A lone phenylalanine sits among the charged side chains of one helix on our target, a NUDIX domain-containing protein from Bacillota. That helix and the loops nearby form the site for a 74-residue minibinder.

The target: MTKIDCSFTCENNWFRCRAGAIVLKDGNVLLVYGKTARHYYSPGGAIHLGERIEDAIKRELFEETGVEFQVDRLLCVVENFFKGRYGSIDGKTCHTIQFFYLMKAPQQMTFSARSVNLDGDAEELVWLPIDQLEQYDIRPATLASLIRQPPQHFSVMVNDER

The starting binder: NEEAREKDNDLADSIMSKMRKILAKVRETGEPTEEQREAFLRYAGLVLRLLARHDSPPPPEFLELLASHEELFG

Predicted starting complex, target first:
């Protein structure tokens, strides 16, 4: 059966409901580098219609790493507003609702899997030192603080970069 | 067990959907990339791992994806 993303375009507006993972190990965080985007973001992706969000993040991590992760807890929801700058969303007014999950630490760090996004652009999994995150363009802007200090209590945040 | 098999079948279907999207993008651009080739093959490997977990034969949809990949990248 064809899987359908919780995502749509209406005129010049683009929406996506996304699950993102915060994966920490030995003072490092697992991120994705998009070659065309030229910035870093959390592993994850759109949830499917009818899919529980925790199942979505486990699925996305398996697709990206080949490893079955377990969820620690839901950290926050980020409402993210930005202008699309490349690919299929170029020039669109973008609105995402992203659920960030803290994952239980994996047993291994060696899964530098290469992949492509929906536009065919190269992506790469990388481990970055948490104490050096300010040297990197990480998006949304709230993600770096979530990585450095995962909140103890659930919250909803807004990141408005329009 | 049957619940685990159904979960893995859903996961395999999701991965095959990603394989199909790679092929659709290649057809749209006419310019296959090495990154697309590698990603497709990695996804195919994951599907095979899931199928092997349950001694499941490759479904016809998977075989068609492999054939299309060979046509477009070969």

Every structure and binding effect here is computed, and none is measured.

The phenylalanine is target F62. Two binder helices meet it and its neighbour E63, and also reach the target loop around R114 and V116. Mutations always refer to the binder, and each variant is compared with the incumbent, the best design so far.

## Positions 15 and 39

We begin with I15→Y + A39→W, which is expected to be a far weaker binder. In the incumbent, I15 on the first helix rests against target F62 and E63, while A39 on the second meets target S115 and V116. The variant has no reliable pose. The rings may be too bulky, though we cannot separate their effects.

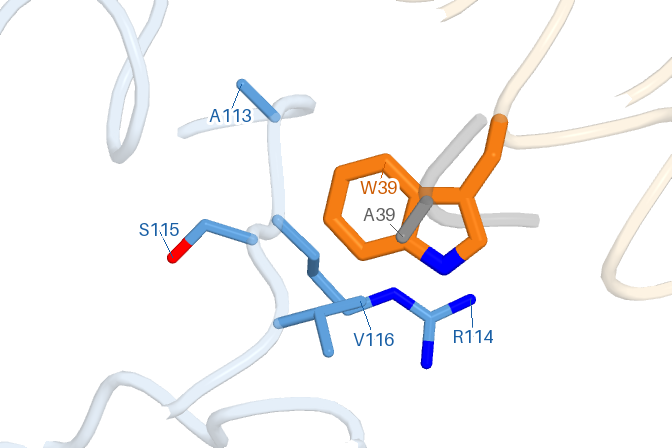
A39→W beside target A113 to V116, with the old side chain gray, the new one orange and target residues blue, as in all close-ups. In every panel, a dashed line is a polar contact in that particular model; the description keeps to bonds found in a majority of the models.

## Positions 10 and 25

With D10→E + K25→R, expected binding is about the same. Both first-helix mutations preserve charge. Position 10 still only grazes target K3, and R25 keeps the lysine's contact with target D119 while adding a hydrogen bond to its backbone. That brings no evident gain, so the incumbent stays.

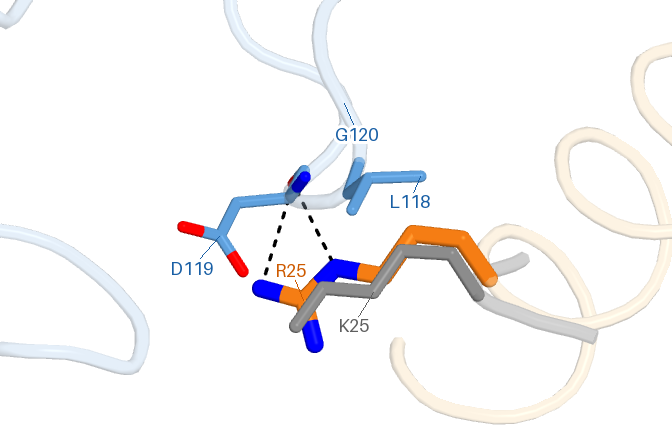
K25→R beside target L118, D119 and G120.

## Positions 11 and 18

L11→V + K18→E is expected to give a much weaker binder. L11 lies against target R59 and F62, and K18 forms a salt bridge with target E63. No dependable pose emerges for the variant. Valine has less reach and glutamate would face a like charge, so either could be responsible.

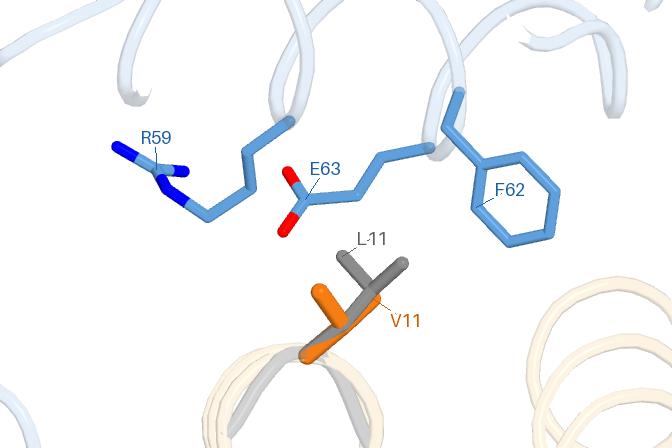
L11→V near target R59, F62 and E63, with the variant laid onto the earlier design's pose.

## Position 15

On its own, I15→M yields what is expected to be a weaker binder. Methionine still contacts target F62 and E63, but binder L46 loses target E63 while gaining G66, and binder A39 loses target V116. Perhaps the branched, stiffer isoleucine seats the helices better.

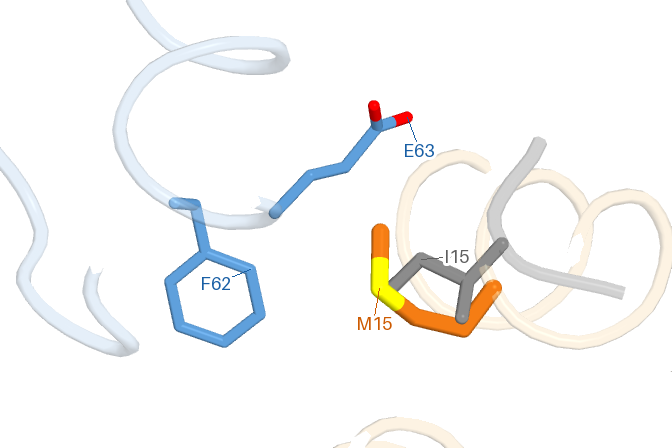
I15→M against target F62 and E63.

## Position 42

R42→K leaves expected binding essentially unchanged. From the second helix, arginine hydrogen-bonds to the backbone of target E63 and R114. Lysine keeps both bonds and adds the backbone of target E64. It seems an adequate substitute, but does not displace the incumbent.

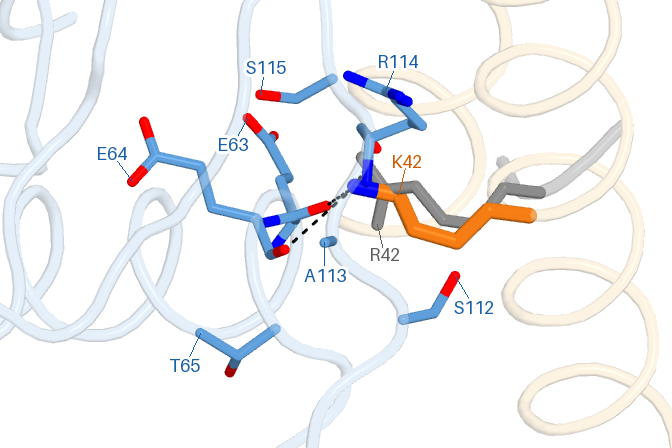
R42→K between target E63 to T65 and S112 to S115.

## Positions 22 and 42

Next comes I22→W + R42→D, expected to be a far weaker binder. I22, on the first helix, rests on target V116, whereas tryptophan finds no stable contact. D42 merely brushes target S112 and R114. Aspartate cannot donate the arginine's hydrogen bonds, but the bulky ring may matter as well.

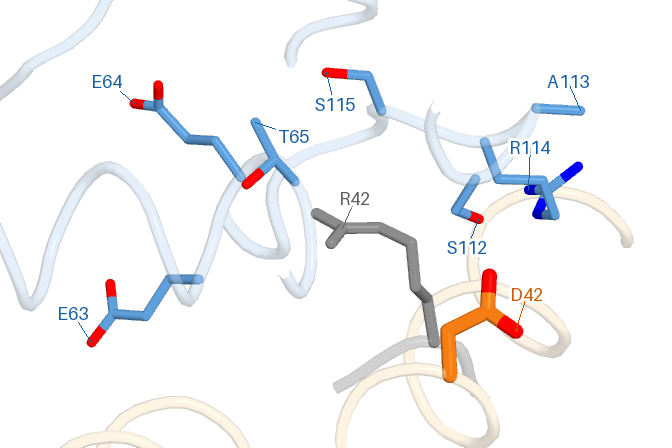
R42→D between target E63 to T65 and S112 to S115.

## Positions 11 and 43

We expect a weaker binder from L11→E + Y43→F. Glutamate gives up the leucine's packing on target R59 and F62, scarcely reaching F62 and E63. On the second helix, phenylalanine still meets target E63 but lacks the hydroxyl that bonds to target S115. Both losses could contribute.

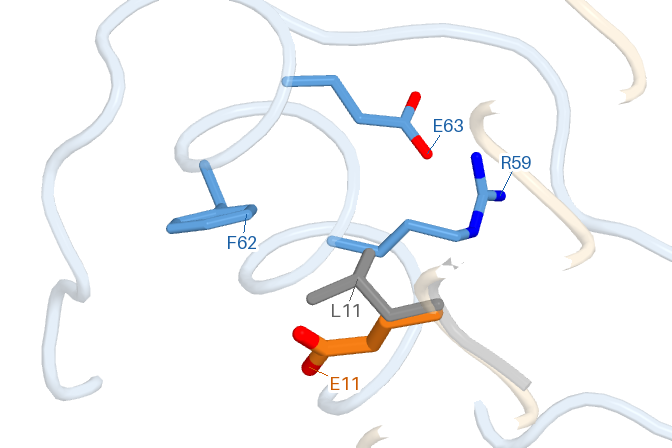
L11→E near target R59, F62 and E63.

## Positions 10 and 22

D10→E + I22→T is also expected to be a weaker binder. Position 10 remains marginal to target K3, while threonine loses the isoleucine's hold on target V116, and binder A39 slips off the same loop. D10→E was tolerated in an earlier pair, so the polar threonine is the likelier cause.

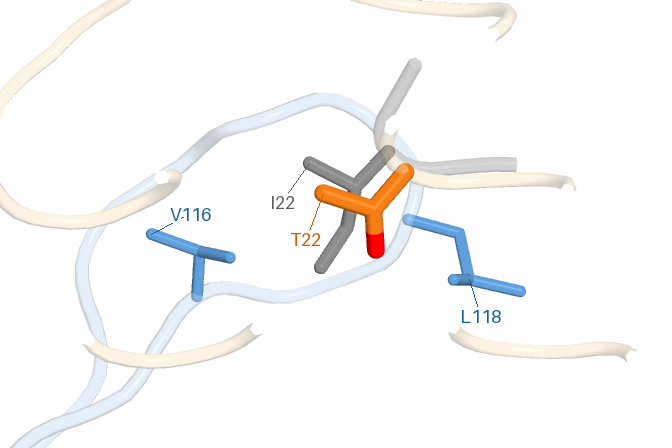
I22→T near target V116 and L118.

## Positions 25 and 38

For K25→F + E38→T, the expectation is a weaker binder. Phenylalanine extends the lysine's contact with target D119 to L118 and G120. On the second helix, threonine touches target R114 but cannot form the glutamate's salt bridge. Wider packing may not make up for the lost charges.

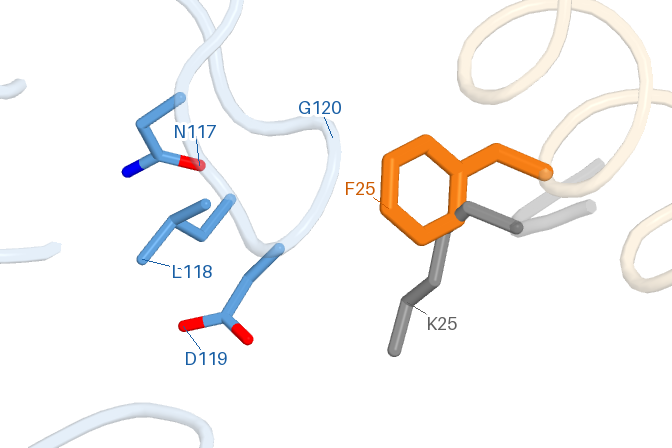
K25→F along target N117 to G120.

## Positions 13 and 50

D13→Y + L50→M gives a binder that is expected to be weaker. Tyrosine on the first helix settles against target M1, which aspartate hardly reaches. Methionine on the second keeps the leucine's contact with target F62. Other contacts come and go, without clearly explaining the result.

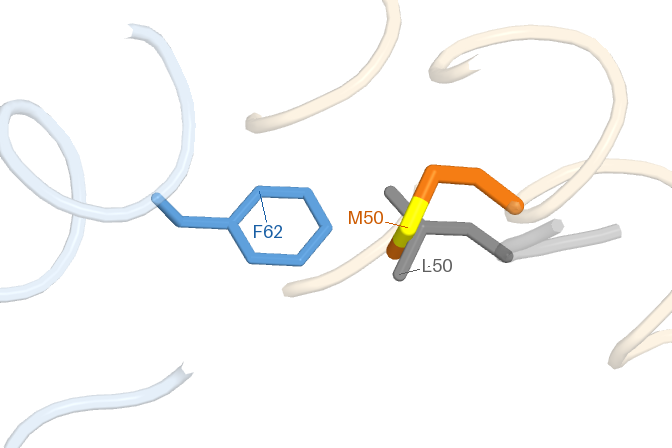
L50→M against target F62.

## Positions 18 and 42

K18→R + R42→S is expected to be a stronger binder. Where lysine pairs with target E63, arginine bridges both E60 and E63, despite coming close to the target's positive R59. Serine gives up the bond to the backbone of target E63, but keeps the one to R114 and packs on A113 and R114.

The broad, charged tip of arginine plausibly suits the two acids, although neither mutation is tested alone. Both carry forward in the new incumbent.

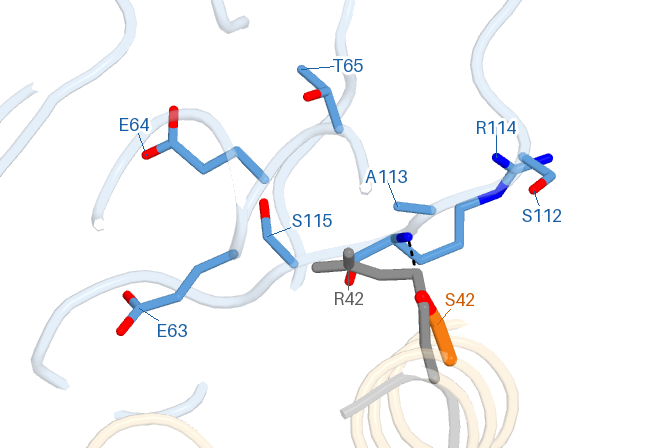
R42→S between target E63 to T65 and S112 to S115.

## Position 46

With L46→A, we expect a much weaker binder. Leucine on the second helix spans target F62 and E63, and alanine retains only F62. A methyl group probably leaves this central space underfilled.

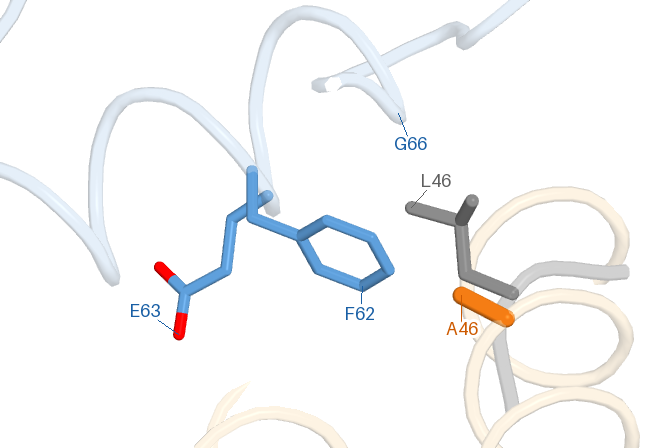
L46→A near target F62, E63 and G66.

## Position 22

Now take I22→V, which is expected to make a stronger binder. Isoleucine packs on target V116, while valine only skims it, so added contact is not the explanation. A smaller group that stays nonpolar may fit more comfortably beside the loop. This variant becomes the incumbent.

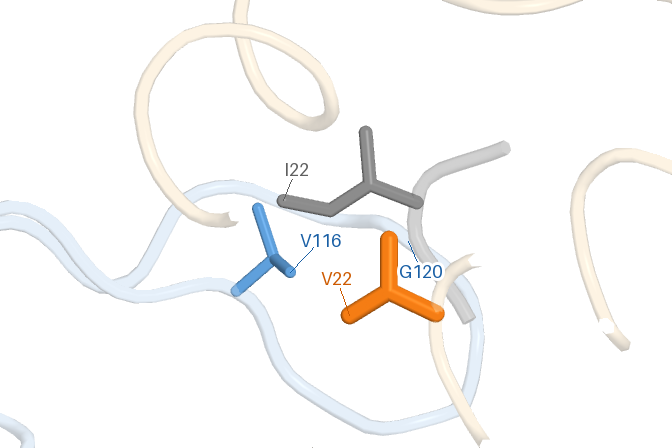
I22→V near target V116 and G120.

## Positions 39 and 43

A39→M + Y43→M is expected to be a far weaker binder. M39 reaches target R114 and A122 and keeps V116, but loses the alanine's contact with S115. In the incumbent, Y43 hydrogen-bonds to target S115 and the backbone of V116, whereas M43 just grazes R114. Crowding, lost hydrogen bonds or both could be at work.

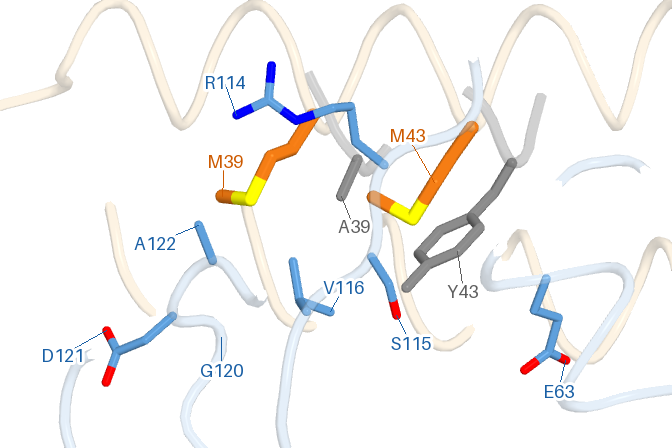
A39→M + Y43→M near target E63, R114 to V116 and G120 to A122.

## Position 17

Expected binding hardly moves with S17→D. Either side chain on the first helix lies against target T2 and K3, with a hydrogen bond to the K3 backbone. The added charge gains no salt bridge, and we keep serine.

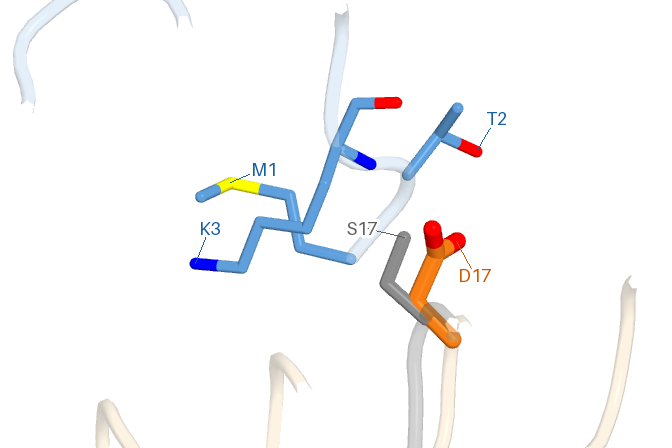
S17→D beside target M1, T2 and K3.

## Position 46 again

From L46→F we get what is expected to be a much weaker binder. The ring keeps the leucine's contacts with target F62 and E63 and adds G66 and A113. Touching more residues need not mean fitting better. With alanine also faring poorly, this space appears to favor leucine's size and shape.

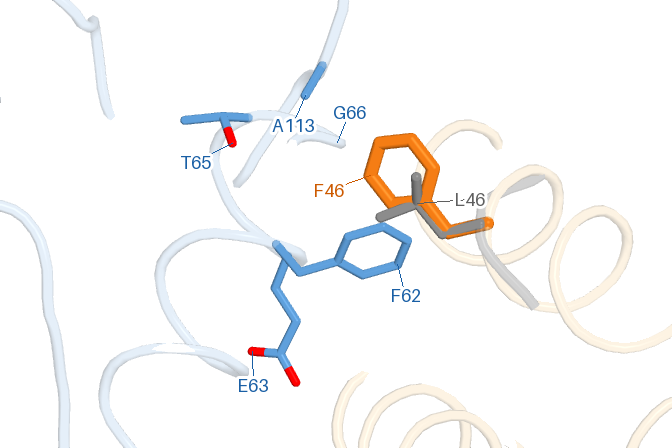
L46→F among target F62, E63, T65, G66 and A113.

## Position 36

Q36→N is expected to be a weaker binder. Glutamine on the second helix rests on target G120, which asparagine, one methylene shorter, can hardly reach. Length seems to matter even when the amide is preserved.

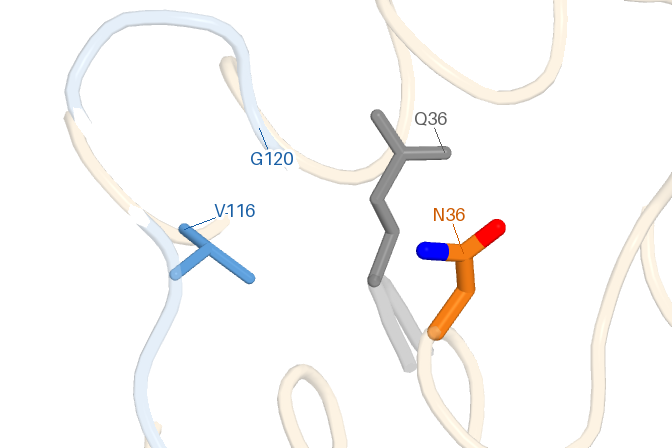
Q36→N near target V116 and G120.

## Positions 25 and 49

For K25→R + R49→A, a far weaker binder is expected. R25 only brushes target L118 and D119, where lysine packs on D119. On the second helix, R49 lies against target F62 and hydrogen-bonds to the backbone of G66, and alanine does neither. Since K25→R was tolerated in an earlier setting, suspicion falls mainly on R49→A.

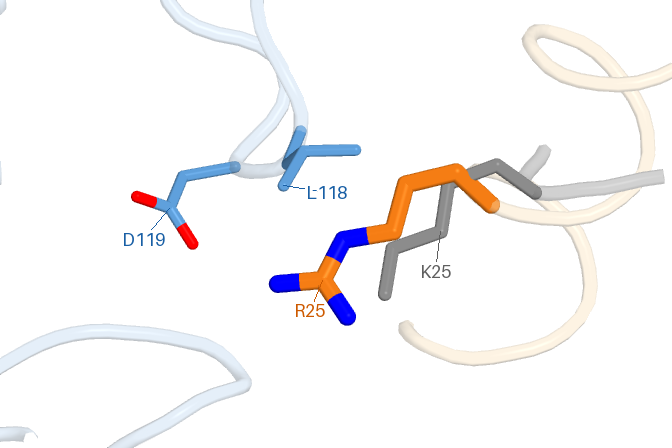
K25→R beside target L118 and D119.

## What the target wants

The best design carries K18→R + I22→V + R42→S. It has a confidently modelled interface and is expected to be a far stronger binder than the start.

Its sequence: NEEAREKDNDLADSIMSRMRKVLAKVRETGEPTEEQREAFLSYAGLVLRLLARHDSPPPPEFLELLASHEELFG

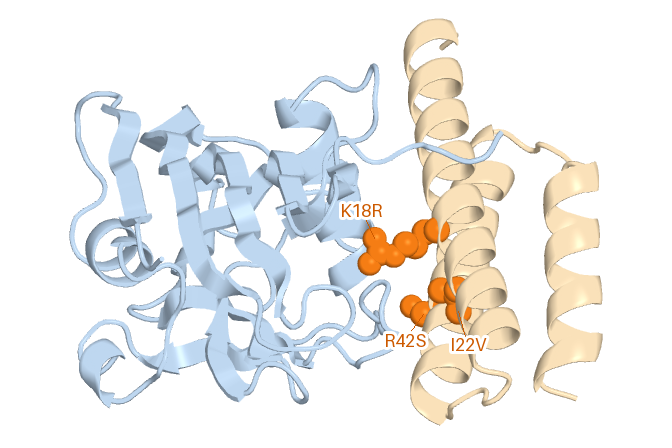
The final complex, with the target pale blue, the binder pale orange and the side chains that differ from the start as orange spheres.

The predictions favor medium-sized aliphatic side chains around target F62, supplied by binder L11, I15, L46 and L50. Single mutations support isoleucine at 15 and leucine at 46 most directly. Around that core, they favor binder R18 facing target E60 and E63, paired with S42 at the backbone of target R114. Binder R49 bonds to the backbone of target G66, and the untested R53 pairs with target E68.

Along the target loop from R114 to G120, the predictions favor small nonpolar residues at binder positions 22 and 39, tyrosine's hydroxyl at 43 and glutamine's reach at 36. They argue against shrinking or enlarging binder L46. More tentatively, since the evidence comes from paired mutations, they disfavor bulk at 15, 22 or 39, threonine at 22, acids at 11, 18 or 42, and removing the arginine at 49.